The target is gas vesicle protein: MGLVTEIVALPVAPFRGIAWVLDKVVRAAEQEYYDPGPVQEALADLERKRQEGHVDEEEFEQREQALLQRLEEIRIYRLSQAGPDGT

Our starting antibody Fv, with VH and VL each numbered sequentially, is: VH: QVQLQESGPGLVAPSQSLSITCTVSGFSLTDNNMNWVRQPPGKGLEWLGMILTGGHKIYNSALKSRLSISKDNSKSQVFLKMNSLHTDDTARYYCARDDPRSFDYWGQGTTVTVSS VL: DIVLTQSPASLSASVGETVTITCRASGNLYYFVAWYQQKQGKSPQLLVYYTNKLQDGVPSRFSGSGSGTQYSLKINSLQPDDFGSYYCQHSDGQLTFGGGTKLEIK

The two are predicted to dock like this:
Amino acid sequence: MGLVTEIVALPVAPFRGIAWVLDKVVRAAEQEYYDPGPVQEALADLERKRQEGHVDEEEFEQREQALLQRLEEIRIYRLSQAGPDGT
Amino acid sequence: QVQLQESGPGLVAPSQSLSITCTVSGFSLTDNNMNWVRQPPGKGLEWLGMILTGGHKIYNSALKSRLSISKDNSKSQVFLKMNSLHTDDTARYYCARDDPRSFDYWGQGTTVTVSS
Amino acid sequence: DIVLTQSPASLSASVGETVTITCRASGNLYYFVAWYQQKQGKSPQLLVYYTNKLQDGVPSRFSGSGSGTQYSLKINSLQPDDFGSYYCQHSDGQLTFGGGTKLEIK
Repeated sequence: MGLVTEIVALPVAPFRGIAWVLDKVVRAAEQEYYDPGPVQEALADLERKRQEGHVDEEEFEQREQALLQRLEEIRIYRLSQAGPDGT
Repeated sequence: QVQLQESGPGLVAPSQSLSITCTVSGFSLTDNNMNWVRQPPGKGLEWLGMILTGGHKIYNSALKSRLSISKDNSKSQVFLKMNSLHTDDTARYYCARDDPRSFDYWGQGTTVTVSS
Repeated sequence: DIVLTQSPASLSASVGETVTITCRASGNLYYFVAWYQQKQGKSPQLLVYYTNKLQDGVPSRFSGSGSGTQYSLKINSLQPDDFGSYYCQHSDGQLTFGGGTKLEIK
């Protein structure tokens, strides 16, 4: 319960509409997953917490490293998409 | 301490192949992506390609047909091969570690001259 | 392919001056921009990554900024050790270096 609610409830429909909806959901998820914006916001928030004294330097460095590793994953994904056939 | 060292042939004839080895220490090739960059005499930097921790390769599209990058994690070595050499391939060749912080460590580079 | 244009190609400045080097792109770089310093006869050294993050050991008189298609490296209060060549690099969708800026003492 609490799942993505109603995808398709068409009792007589061929599954072509379901596949199209699932394809759109997958594409939207990939765009969101590899969007650098949320990670950029998290880095900005972490910097504010550091300046406000809410995280010490050791915690800041560990959390920053994790966010930068996430940015690296996004960068590599986008490099691979623009490669030989991922334009 | 992180170290990278390139070893190459020095002088190579046109139309032949170039092979360069980058030997690393102070880190594991299973933890960092590795890059190749070259610099012709008196000119700027040109990225050649990279090999990811898992072995996937991404190449500069202009040079892709002539390049091959591979590695041996157990020997801590990364390999660059370039075919069909031309005098324009004369350059200093660098390997560089790719951390979440872009190219944070570079080797000293090795000069390759392509000449008859 | 994204074209990366670095300006100026060369720059003369005096110790104590502030200089700015600019990297312009034909498309959005999404902050995946780094800056490198290369002194004559040496390997490049990372100064700035992800637009505005200083690499460990880099003096705070270096700063990076930018968004979209234009990014800059600013060097406040130039020191004698700052003269050399500077390269921007972008790495979104492809990996390309700028053409370089040679910073010379006036």

Every structure and outcome we discuss is computed rather than measured.

## Design 1: VL S91D

VL S91D is predicted to weaken binding greatly. The serine rests against target R75, so an acid might seem a natural partner, yet the variant cannot be placed reliably. Perhaps another negative charge beside VL D92 is poorly tolerated.

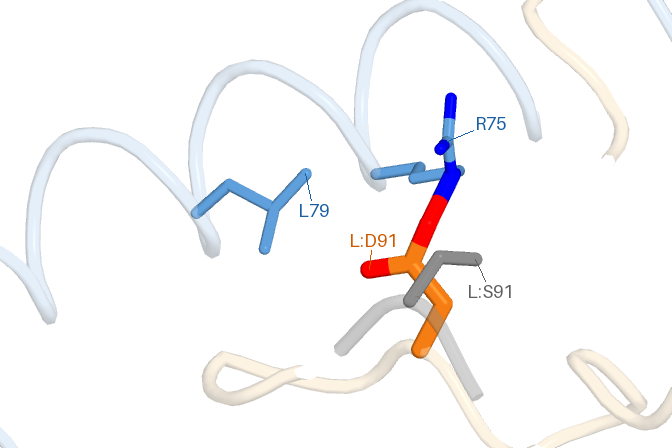
VL S91D near target R75 and L79, with the old side chain gray, the new one orange and target residues blue. These views use one predicted model apiece and draw its polar contacts as dashes; a bond that most other predictions lack is treated as absent in the text.

## Design 2: VH D99N + VL Y31F + VL F32S + VL L95T

It would seem that these mutations leave predicted affinity far lower. Originally, VL F32 lies against target P36, L71 and R75, VL Y31 meets target Q40, and the other sites are peripheral. No trustworthy pose remains. Losing the ring at VL 32 is a plausible cause, but we cannot separate it from the rest.

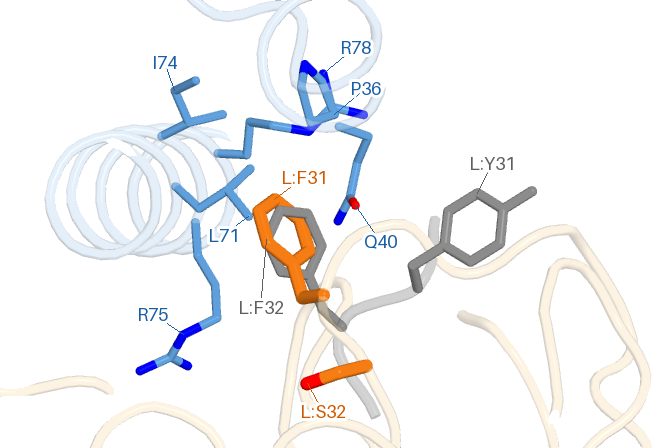
VL Y31F + VL F32S with target P36, Q40, L71 and R75.

## Design 3: VL L95K

With VL L95K installed, we expect a far inferior binder. The leucine only grazes target R75 and L79, but the lysine variant has no convincing placement. A positive charge so near that arginine may be costly.

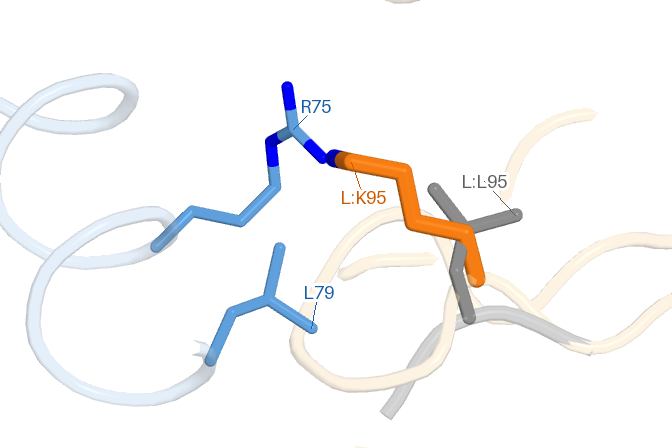
VL L95K laid onto the earlier pose, beside target R75 and L79.

## Design 4: VL K53N

The VL K53N variant performs worse than the running best in prediction. The lysine forms a salt bridge with target E64, which a shorter, neutral asparagine cannot reproduce. That probably explains the loss, although the new pose is uncertain.

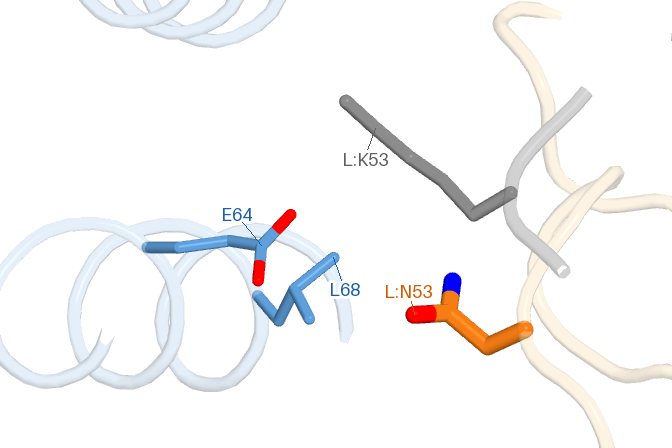
VL K53N with target E64 and L68.

## Design 5: VH M50L

For VH M50L, the computed call on binding is neutral. Methionine sits against target I76, while leucine just brushes I76 and L79. Either hydrophobic side chain seems acceptable, and we keep methionine.

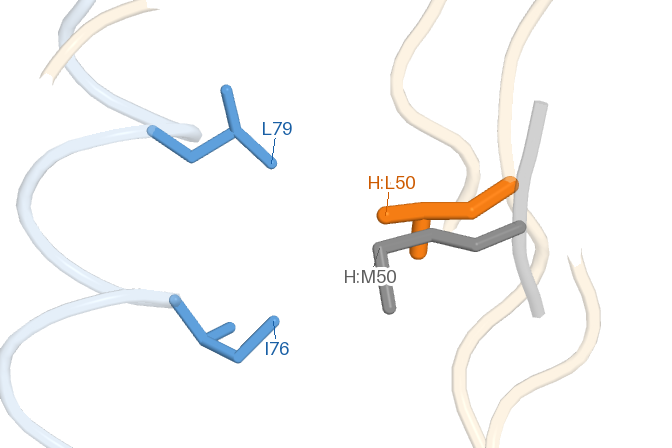
VH M50L beside target I76 and L79.

## Design 6: VH D98N

Checked in silico, VH D98N looks like a large downgrade. This CDR-H3 aspartate forms a salt bridge with target R75 while sitting near the like-charged E72. Asparagine keeps roughly the shape without the charge, and the pose becomes unreliable. The attraction apparently matters more than the repulsion.

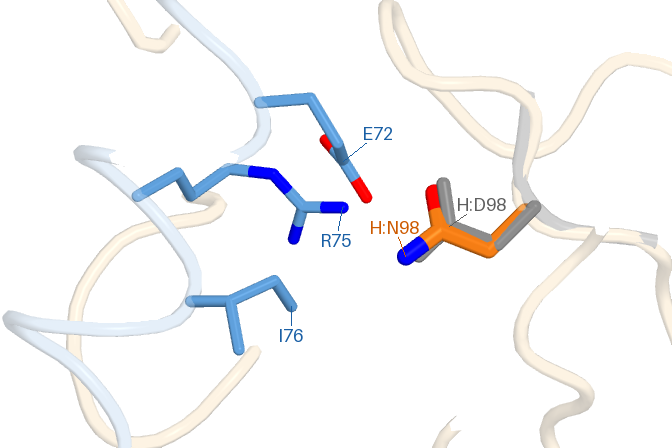
VH D98N laid onto the earlier pose, with target E72, R75 and I76.

## Design 7: VH D98E

VH D98E weakens predicted binding, though less severely than asparagine does. We have no dependable pose, but glutamate keeps the charge that pairs with target R75 and adds a methylene. Together, these variants suggest that both charge and reach matter.

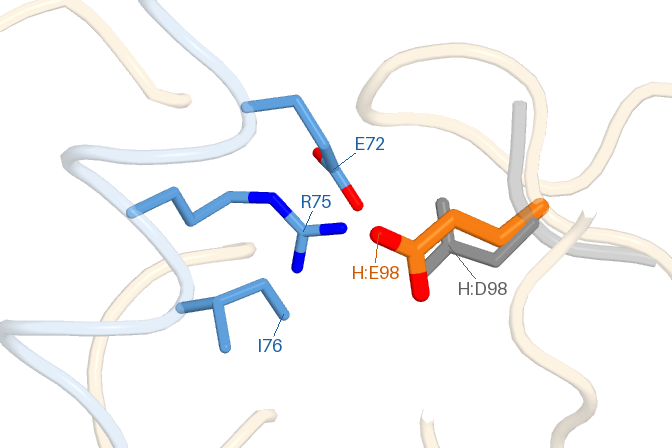
VH D98E laid onto the earlier pose, with target E72, R75 and I76.

## Design 8: VH I58V + VH D98F + VH D99E + VL Y31F

This combination appears to leave modelled affinity much lower. It trims the side chain against target L79, removes the acid paired with R75, lengthens an acid near E72 and drops a hydroxyl near Q40. The new contacts are unresolved. Losing VH D98 would fit what we have just seen, but any of these mutations may contribute.

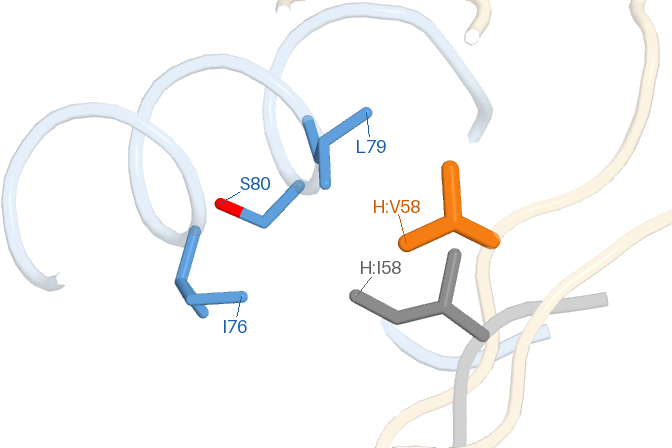
VH I58V with target I76, L79 and S80.

## Design 9: VL Y30F

With VL Y30F in place, we expect an equivalent binder. Tyrosine contacts target P36 and R78, and its backbone hydrogen-bonds to Q40. Phenylalanine keeps only P36, but VL F32 now reaches target I74 and VL S91 hydrogen-bonds to target R75. These changes may cancel out, and the tyrosine stays.

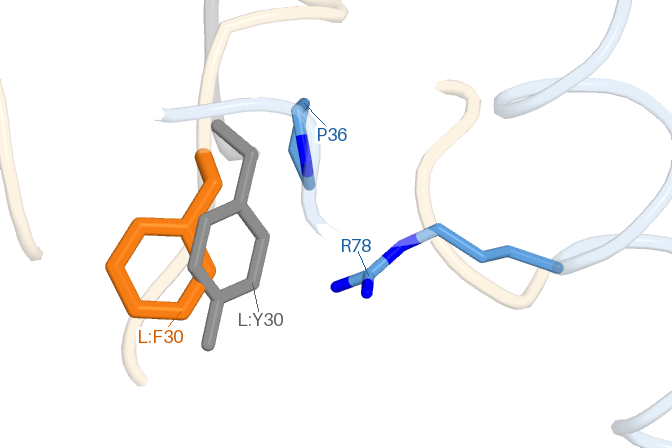
VL Y30F beside target P36 and R78.

## Design 10: VL Y30N + VL F32Y + VL Y49W + VL G93Y

This variant is predicted to perform far worse than the running best, still our starting design. It alters the CDR-L1 rings that meet target P36, L71, R75 and R78, and adds bulk at sites that skim target L68 and L79. Without a credible pose, we cannot assign the blame.

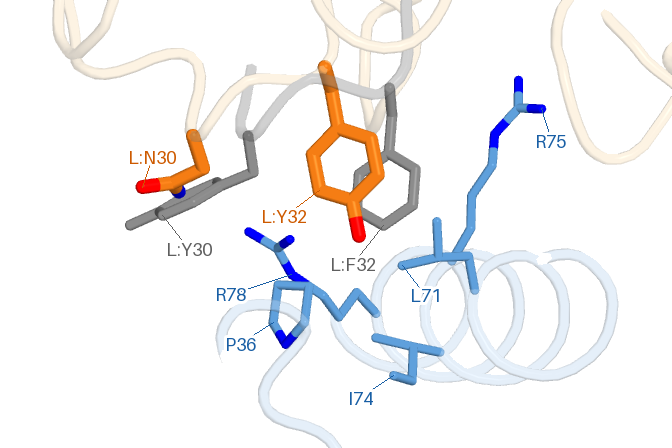
VL F32Y + VL Y30N with target P36, L71, R75 and R78.

## Design 11: VL S91Y

For VL S91Y, the computed verdict on binding is favorable, and it becomes the running best. Tyrosine keeps the serine's packing against target R75 and adds a hydrogen bond to it through the binder's backbone. An aromatic ring plausibly suits arginine's long, flat-ended side chain.

The pose also shifts. VH L52 meets target L79, VH H56 hydrogen-bonds to the backbone of target A82, and VH K64 reaches target D85. VH D98 escapes the like charge of target E72, while VL Y30 loses its bond to target Q40 and VL F32 leaves target P36. The benefit may therefore be spread across the interface.

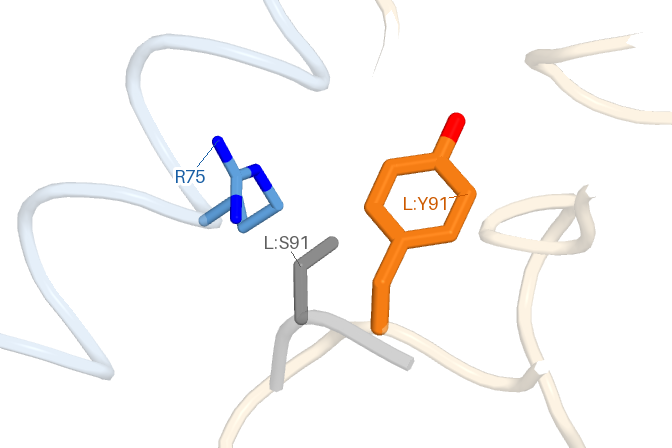
VL S91Y beside target R75.

## Design 12: VH H56G

In silico, VH H56G looks like a major step down. Histidine leans on target S80 and bonds to the backbone of A82. Glycine has no side chain for either job and may loosen the loop, which could explain why no clear pose emerges.

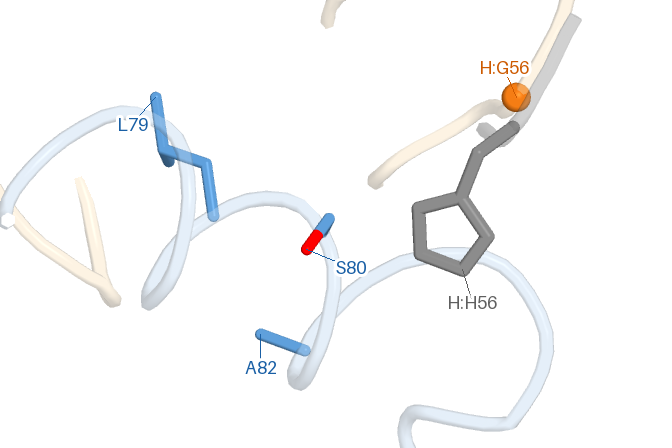
VH H56G with target L79, S80 and A82.

## Design 13: VL N52R

VL N52R strengthens predicted binding and is carried forward alongside VL S91Y. Asparagine hardly reaches target E64, whereas the longer, positive arginine forms a salt bridge with it. That seems to outweigh losing VH H56's packing against target S80 and VL Y50's hydrogen bond to target E72.

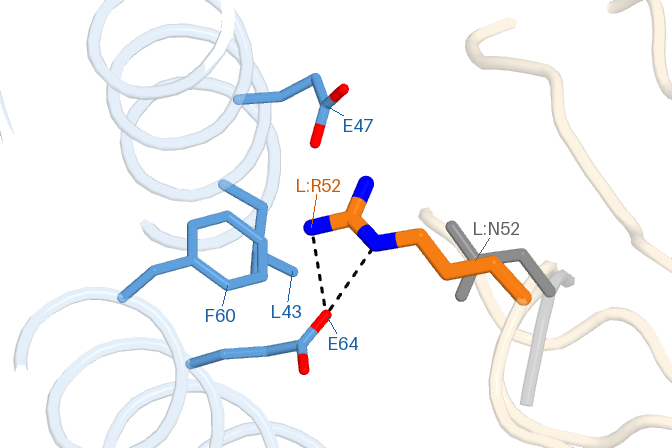
VL N52R with target L43, E47, F60 and E64.

## Design 14: VL L95V

It would seem that VL L95V leaves computed affinity lower. Leucine lightly touches target R75, and valine makes no lasting contact. VL F32 gains target P36 and I74, but VH Y59 and VL Q94 lose their bonds to the target backbone at P84 and D85. Since lysine also fares poorly here, leucine may support the interface indirectly, and it stays.

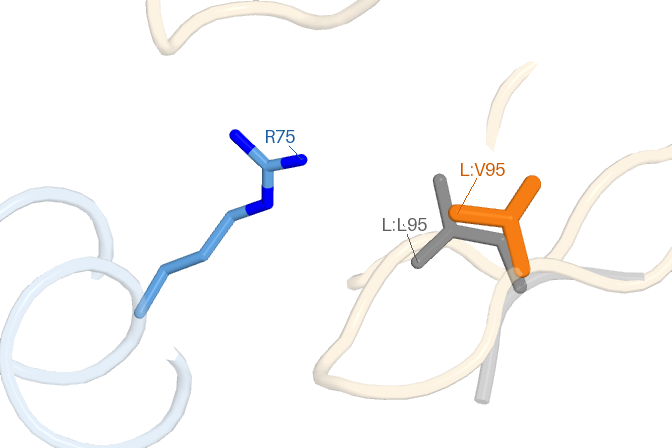
VL L95V near target R75.

## Design 15: VL Y30H

With VL Y30H installed, the prediction is an inferior binder. Tyrosine now covers target P36, G37 and Q40. Histidine keeps P36 and makes a backbone hydrogen bond to Q40, while VL Y31 trades target Q40 for L68. A larger, less polar ring seems preferable, consistent with phenylalanine being tolerated earlier.

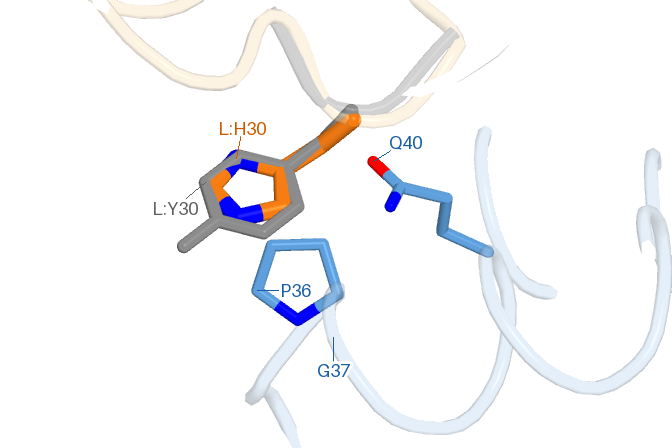
VL Y30H with target P36, G37 and Q40.

## Design 16: VH H56K + VH P100S + VL G93A + VL Q94P

This variant is predicted to outperform the running best, and all its mutations are kept. Where histidine bonds only to target A82, VH K56 reaches the backbone of L79, S80 and A82, as suits a flexible hydrogen-bond donor at a helix end. VH S100 retains the contact with target E72, and VL A93 settles against target G86. VL P94 gives up the contacts with target D85 and only brushes G86. Elsewhere, VL N28 and VL Y91 gain hydrogen bonds to target Q40 and R75, respectively. We cannot credit any single mutation.

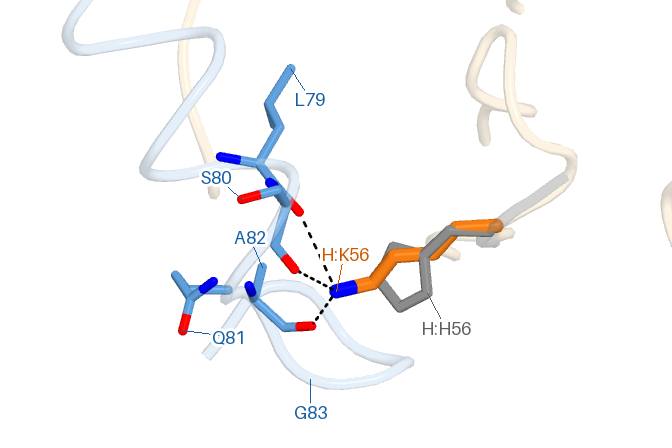
VH H56K with target L79, S80, Q81, A82 and G83.

## What the predictions favor

Our overall best is VH H56K + VH P100S + VL N52R + VL S91Y + VL G93A + VL Q94P. It is predicted to bind far better than the start, with a confidently modelled interface.

Its sequence is: VH: QVQLQESGPGLVAPSQSLSITCTVSGFSLTDNNMNWVRQPPGKGLEWLGMILTGGKKIYNSALKSRLSISKDNSKSQVFLKMNSLHTDDTARYYCARDDSRSFDYWGQGTTVTVSS VL: DIVLTQSPASLSASVGETVTITCRASGNLYYFVAWYQQKQGKSPQLLVYYTRKLQDGVPSRFSGSGSGTQYSLKINSLQPDDFGSYYCQHYDAPLTFGGGTKLEIK

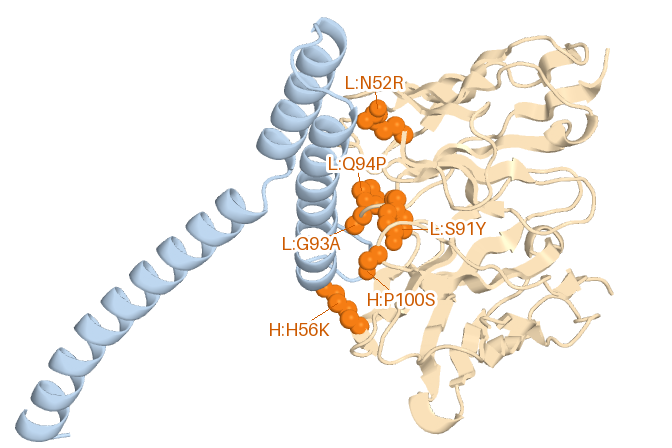
The final complex, with the target pale blue, the binder pale orange and the changed side chains as orange spheres.

The predictions favor matching the target's charges locally: short acids at VH 98 and VL 92 for target R75 and R78, and long basic side chains at VL 52 and VL 53 for target E64. They favor aromatic rings at VL 32 and VL 91 around target R75, and tyrosine or phenylalanine at VL 30 against target P36. In the best model, hydrophobic VH M50, VH L52 and VH I58 gather around target L79, while a donor at VH 56 engages the nearby target backbone.

They disfavor neutralizing or lengthening VH D98, removing the charge of VL K53, stripping VH 56 to glycine, putting an acid at VL 91, and exchanging VL L95 for lysine or valine, however little of the target that leucine touches.